# Substitutions at the interface of a minibinder and a Fibrobacter DUF4303 protein

Target sequence: MKMDIFNEVSLRGRVAYAILCAEKYFTVVYPDRDWKIIFEICWRFTDDSMYLDAWADSMCDILPECLLEFDGYNRPDGPYEYITEEQYTTIKNLYAGIKDDVNVILKAIRDMEEEYAYTVIEEYGKGSIETLSSIVKMLEEKNIALPDPQLVAFSKFSEEDGWGKAFDGTKLSMVLKG

Starting binder sequence: MSRKVLEHKALKELRKKYAKIMVEEAKKKGDLEAAKKIKKGNQASDLPELAKENAKERDKIKAAIKEELEEILKELTQ

The target is a DUF4303 domain-containing protein from Fibrobacter, and the binder is a 78-residue helical minibinder. All structures and effects on binding described here come from computation, not from measurement.

The site on the target combines an acidic helical surface, including Asp53, Asp57, Glu65, Glu69, Glu113 and Glu114, with a loop bearing Tyr118 and Thr119. In the starting design, binder helix 1 runs along the acidic surface and reaches target Tyr118. The binder loop after helix 2 lies beside target Leu52 and Tyr118, and helix 3 passes target Thr119, Glu115 and Glu114. Each variant is made from the running best and compared with it.

## Flanking contacts on helices 1 and 3

According to the prediction, Lys12Arg with Lys62Gly makes the binder worse at holding the target. In the starting design, binder Lys12 in helix 1 forms salt bridges with target Asp57 and Glu81, and binder Lys62 in helix 3 pairs with target Glu114. The variant cannot be placed reliably on the target, so its contacts are unknown. Arginine keeps the positive charge, whereas glycine removes it and may loosen the helix, but the two effects cannot be separated.

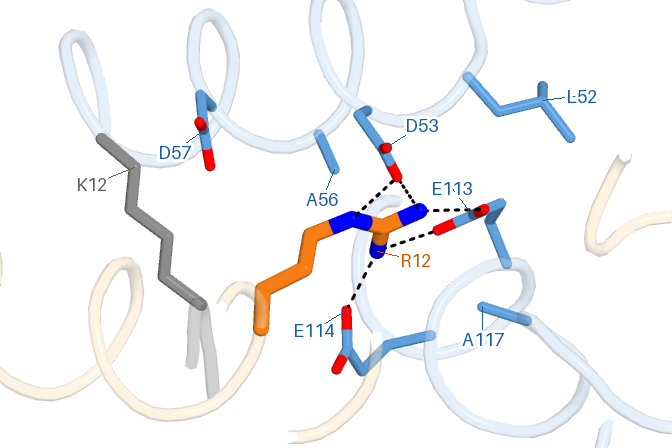
Lys12Arg near target Asp53, Asp57 and Glu113, with the old side chain in gray, the new one in orange and target residues in blue. In every panel, a dashed line is a polar contact in that particular model; the text goes by what most predictions agree on, which may be fewer bonds.

The form carrying Arg58Met and Lys62Asn is predicted to grip the target far less tightly. Binder Arg58, also in helix 3, lies against target Glu115 and donates a hydrogen bond to its backbone. No dependable complex emerges, but together the substitutions remove two positive charges beside target Glu114 and Glu115, a plausible cost on so acidic a surface.

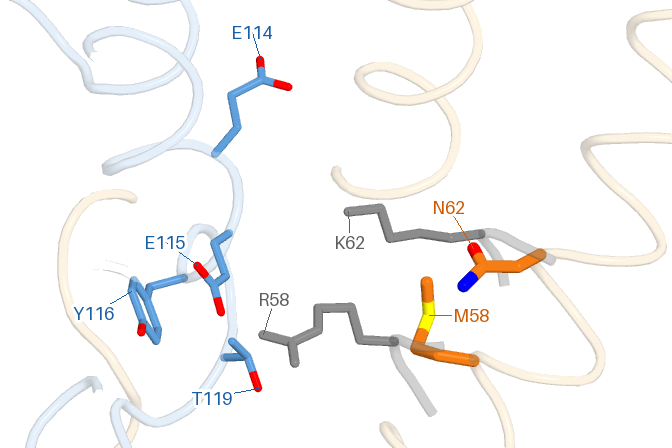
Arg58Met and Lys62Asn beside target Glu114, Glu115, Tyr116 and Thr119.

The computed effect of Val5Leu with Ala51Ser, judged against the running best, is a reduction in binding. Binder Val5 in helix 1 rests against target Glu69, and binder Ala51 in helix 3 against target Thr119. Both replacements are a little larger and might crowd these contacts, although the variant's placement is uncertain and neither can be singled out. The starting design remains the running best.

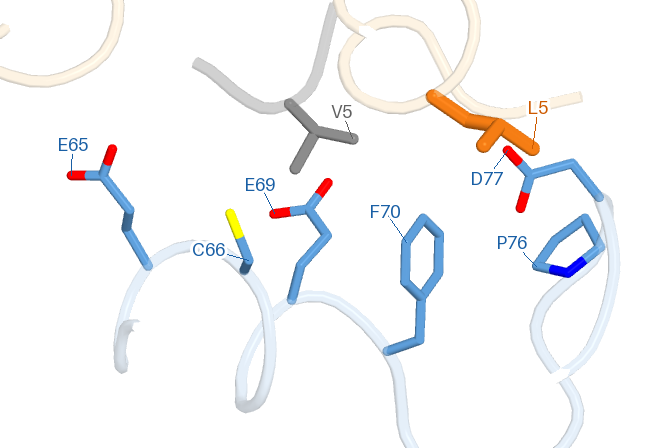
Val5Leu near target Glu65, Glu69 and Phe70, with the variant superimposed on the earlier design's pose.

## The binder loop beside target Tyr118

There is reason to expect that Asn42Leu makes binding to the target much weaker. From the loop after helix 2, binder Asn42 nestles among target Leu52, Ala117 and Tyr118, and forms hydrogen bonds with the target's Glu113 and the backbone of its Tyr118. Leucine is similar in size, but its side chain cannot form such bonds. Their loss is a likely explanation, though the model leaves the new arrangement unresolved.

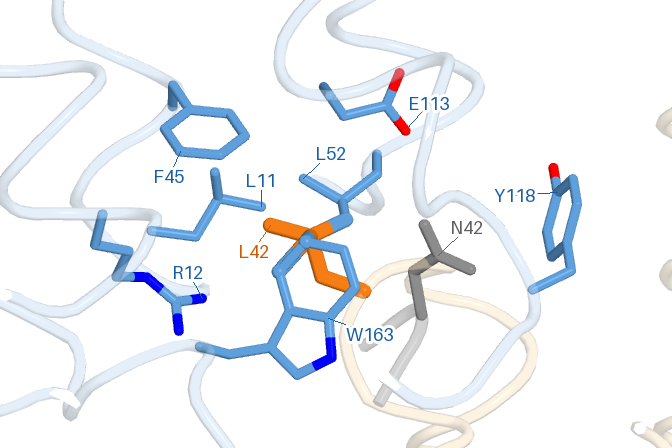
Asn42Leu among target Leu52, Glu113, Tyr118 and Trp163.

The Asn42Ser variant shows reduced predicted binding to the target. It too lacks a well-defined bound position. Serine is polar, but it is shorter than asparagine and probably cannot span target Glu113 and the Tyr118 backbone, which suggests that polarity alone is insufficient here.

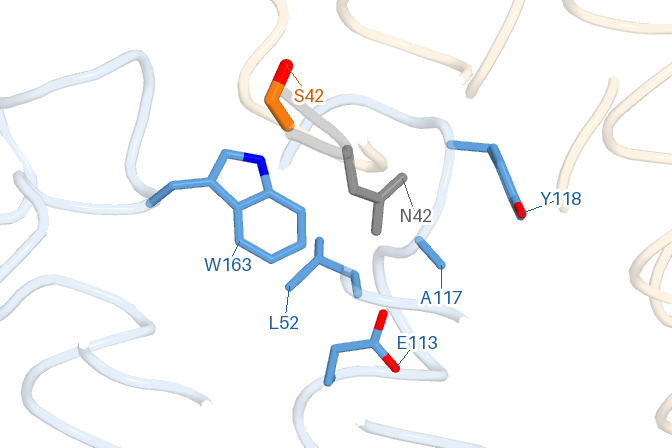
Asn42Ser with target Leu52, Glu113, Ala117 and Tyr118.

In the prediction, Asn42Trp with Ala44Arg leaves the binder less able to hold the target. Tryptophan replaces the compact amide with a bulky ring, while arginine adds charge at a binder loop position that had no persistent target contact. The bound geometry is uncertain. Disrupted hydrogen bonding at position 42 would agree with the two single substitutions, but the part played by the arginine is unknown. None of these loop variants is kept.

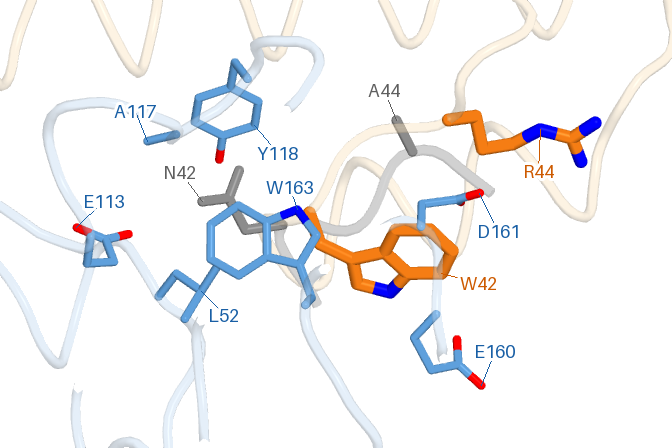
Asn42Trp and Ala44Arg near target Glu113, Tyr118, Asp161 and Trp163.

## Where helix 3 and the binder loop meet the target

The Ala51Gly form of the binder is predicted to grip the target more tightly. The methyl group of binder Ala51 lay against target Thr119, whereas glycine only grazes target Tyr118 and Thr119. The gains appear in the neighbouring loop: binder Lys40 and Asn42 form backbone-to-backbone hydrogen bonds with target Leu52 and Tyr118, respectively, and binder Ala44 settles against that tyrosine. Binder Arg58 loses its hydrogen bond to target Glu115.

Glycine usually destabilizes a helix, but here removing the methyl group may let the binder seat more closely around the target loop. Ala51Gly is carried forward in the new running best.

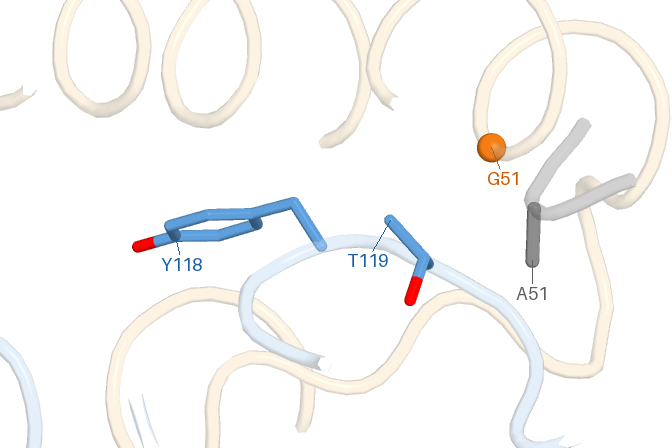
Ala51Gly beside target Tyr118 and Thr119, with the old binder superimposed on the new pose.

Judged against this running best, the modelled effect of Gly41Tyr is a large reduction in binding. Binder Gly41, in the loop, makes only glancing contact with target Leu52 and Trp163. The variant has no trustworthy placement. The ring may lack room, or the loop may need a backbone conformation that glycine adopts more easily.

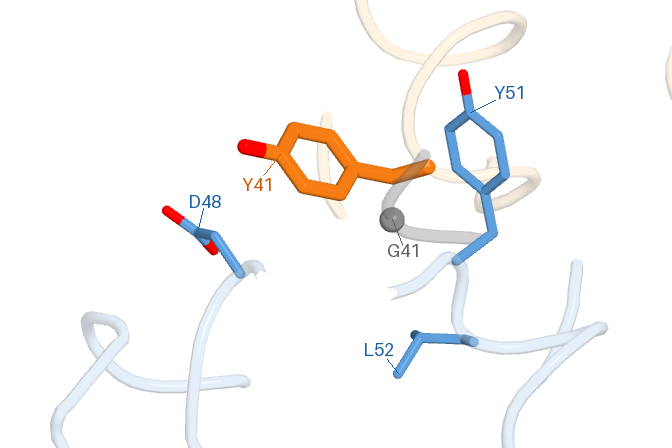
Gly41Tyr near target Asp48, Tyr51 and Leu52.

## The binder's amino terminus

Met1Phe is expected to make binding to the target much weaker. In the running best, binder Met1 merely brushes target Glu69 and Asp77, and with phenylalanine the complex is poorly defined. An aromatic ring offers little to these acidic residues, but such light contacts do not explain so large an effect.

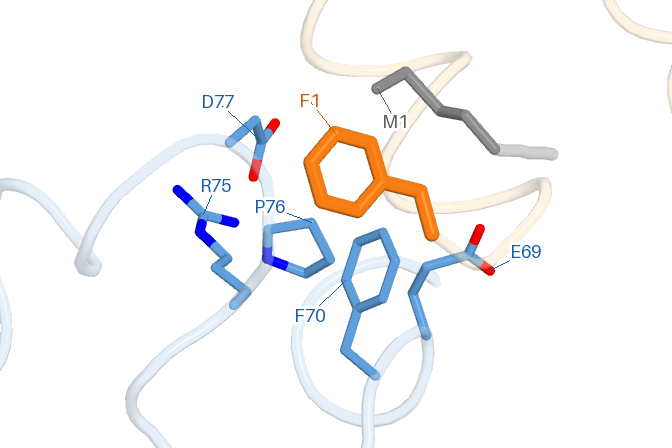
Met1Phe near target Glu69, Phe70 and Asp77, with the variant overlaid on the earlier design's pose.

## Around target Tyr118 and Thr119

The Ala55Tyr variant shows greatly reduced binding in the prediction. Binder Ala55 sits one helical turn from Gly51 and lightly touches target Thr119. The new contacts cannot be assigned, but a large ring on this face could hold helix 3 away from the target loop.

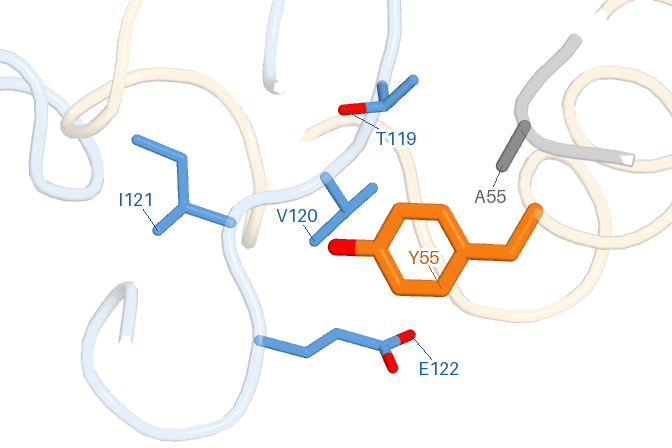
Ala55Tyr beside target Thr119, Val120, Ile121 and Glu122, with the variant placed on the earlier design's pose.

According to the prediction, Asn42Lys makes the binder worse at holding the target. In the running best, binder Asn42 forms hydrogen bonds with target Asp53, Glu113 and Tyr118. Lysine keeps none of them and only skims target Leu52, Tyr118 and Trp163. Binder Arg15 also shifts, trading its salt bridge with target Glu113 for bridges with target Asp57 and Glu114. Even among acidic residues, a long cationic side chain seems a poor substitute for a short amide that both donates and accepts hydrogen bonds.

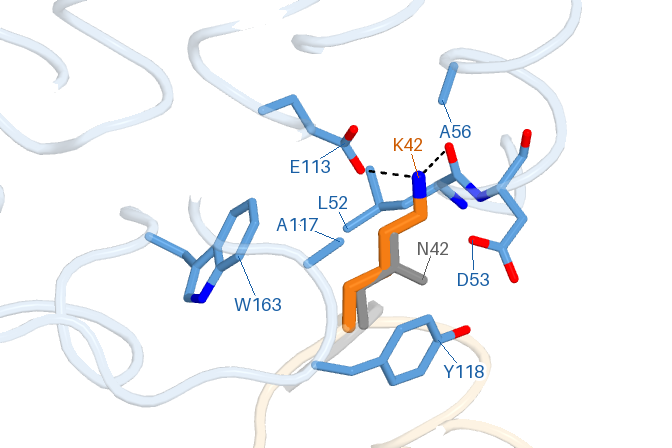
Asn42Lys among target Leu52, Asp53, Glu113, Tyr118 and Trp163.

The Ala19Val form is computed to grip the target far less tightly. Binder Ala19 in helix 1 sits directly against target Tyr118. No reliable complex is obtained, but valine is bulkier and less suited to a helix, so it may crowd the tyrosine or distort its surroundings.

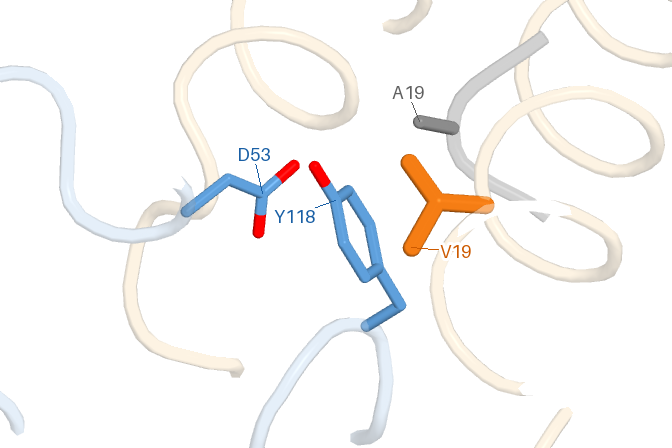
Ala19Val with target Asp53 and Tyr118, the variant being superimposed on the earlier design's pose.

The predicted effect of Gly51Asn, judged against the running best, is a large loss of binding. The substitution restores a side chain where binder Gly51 approaches target Tyr118 and Thr119, and the binder's position becomes uncertain. Since alanine also fares worse than glycine, limited space is a reasonable inference. The design carrying Ala51Gly alone remains the running best.

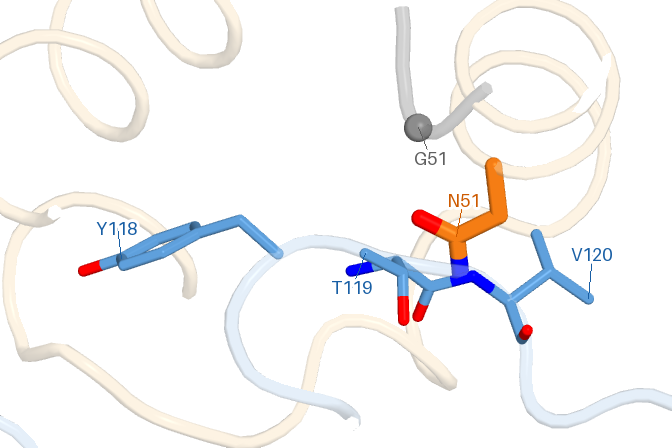
Gly51Asn beside target Tyr118, Thr119 and Val120, with the variant overlaid on the earlier design's pose.

## Along helix 3 and into helix 4

There is reason to expect that Lys62Arg with Glu75Lys makes binding to the target much stronger. Binder Lys62 has only marginal contact with target Glu114 in the running best, whereas arginine forms salt bridges with target Asp111 and Glu114. Its long reach and broad guanidinium group suit neighbouring carboxylates. Binder Arg58 regains its hydrogen bond to the backbone of target Glu115. Binder Arg15 gains a salt bridge with target Asp57, while losing its bridge to target Glu113 and its close packing with target Asp53.

Binder position 75, in helix 4, has no lasting target contact before or after, although its charge reversal could favor approach to an acidic protein. The contacts point toward Lys62Arg, but no variant isolates it. Both substitutions are carried forward.

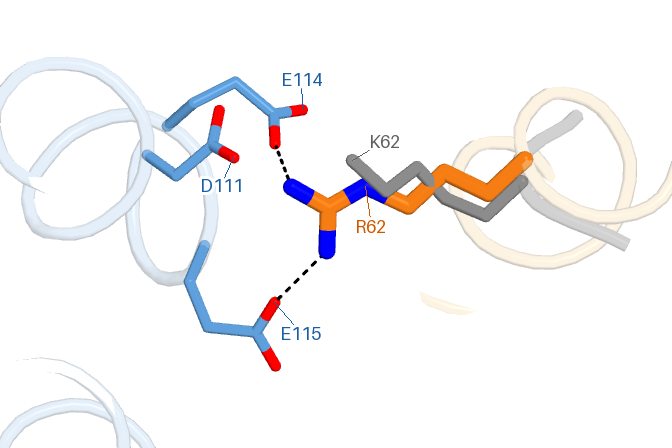
Lys62Arg with target Asp111, Glu114 and Glu115.

The variant combining Gly51Ser and Ala55Val shows sharply reduced predicted binding. In the running best, binder Gly51 lightly contacts target Tyr118, Thr119 and Val120, and binder Ala55 rests against that threonine. The variant cannot be positioned with confidence. Both substitutions add bulk to the same helical face, so crowding would fit the earlier results at these positions, though their shares are unknown. Neither is kept.

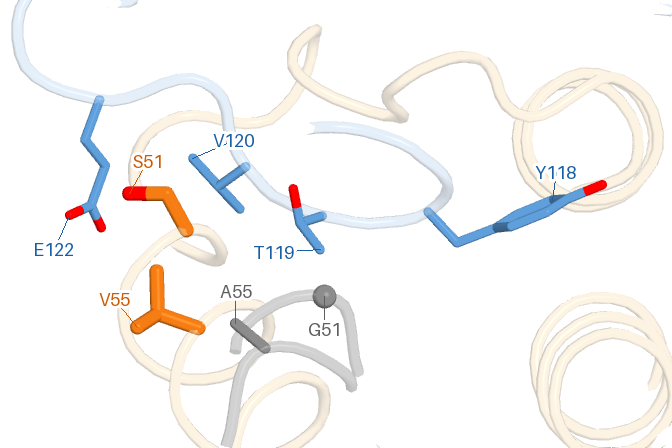
Gly51Ser and Ala55Val near target Tyr118, Thr119 and Val120, with the variant superimposed on the earlier design's pose.

## The interface as a whole

The best design overall carries Ala51Gly, Lys62Arg and Glu75Lys. It is predicted to bind far better than the starting design, and its interface is modelled with confidence.

Final binder sequence: MSRKVLEHKALKELRKKYAKIMVEEAKKKGDLEAAKKIKKGNQASDLPELGKENAKERDKIRAAIKEELEEILKKLTQ

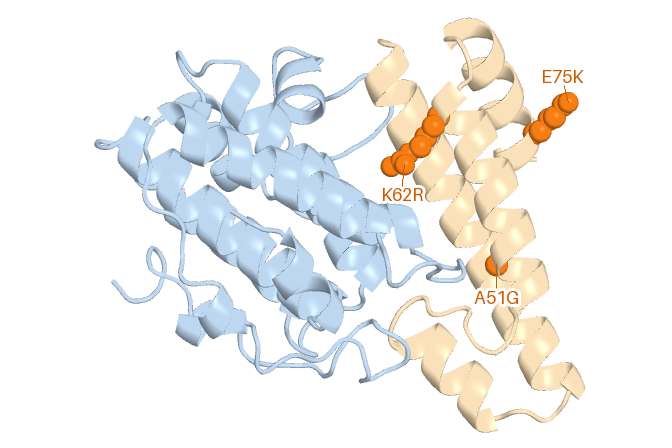
The whole final complex, with the target in pale blue, the binder in pale orange and the side chains that differ from the start as orange spheres.

The predictions favor a binder that fits closely around target Tyr118 and Thr119. Binder Ala19, Met22, Ile38 and Ala44 give the tyrosine a nonpolar surround, while binder Asn42 and Asn54 form hydrogen bonds with its backbone. Asparagine, which also reaches target Glu113, is preferred at binder position 42 over every replacement tried. Small residues are favored nearby, namely glycine at binder positions 41 and 51 and alanine at 19 and 55.

Around this centre, the predictions favor positive side chains that reach the target's carboxylates. Binder Lys9, Lys12 and Arg15 serve the acidic surface along helix 1, binder Lys37 pairs with target Asp161, and binder Arg58 and Arg62 engage the patch formed by target Asp111, Glu114 and Glu115. The changes to avoid, on this computed evidence, are added bulk at binder positions 19, 41, 51 and 55, replacement of Asn42, removal of the positive charges at 58 and 62 together, and phenylalanine at position 1.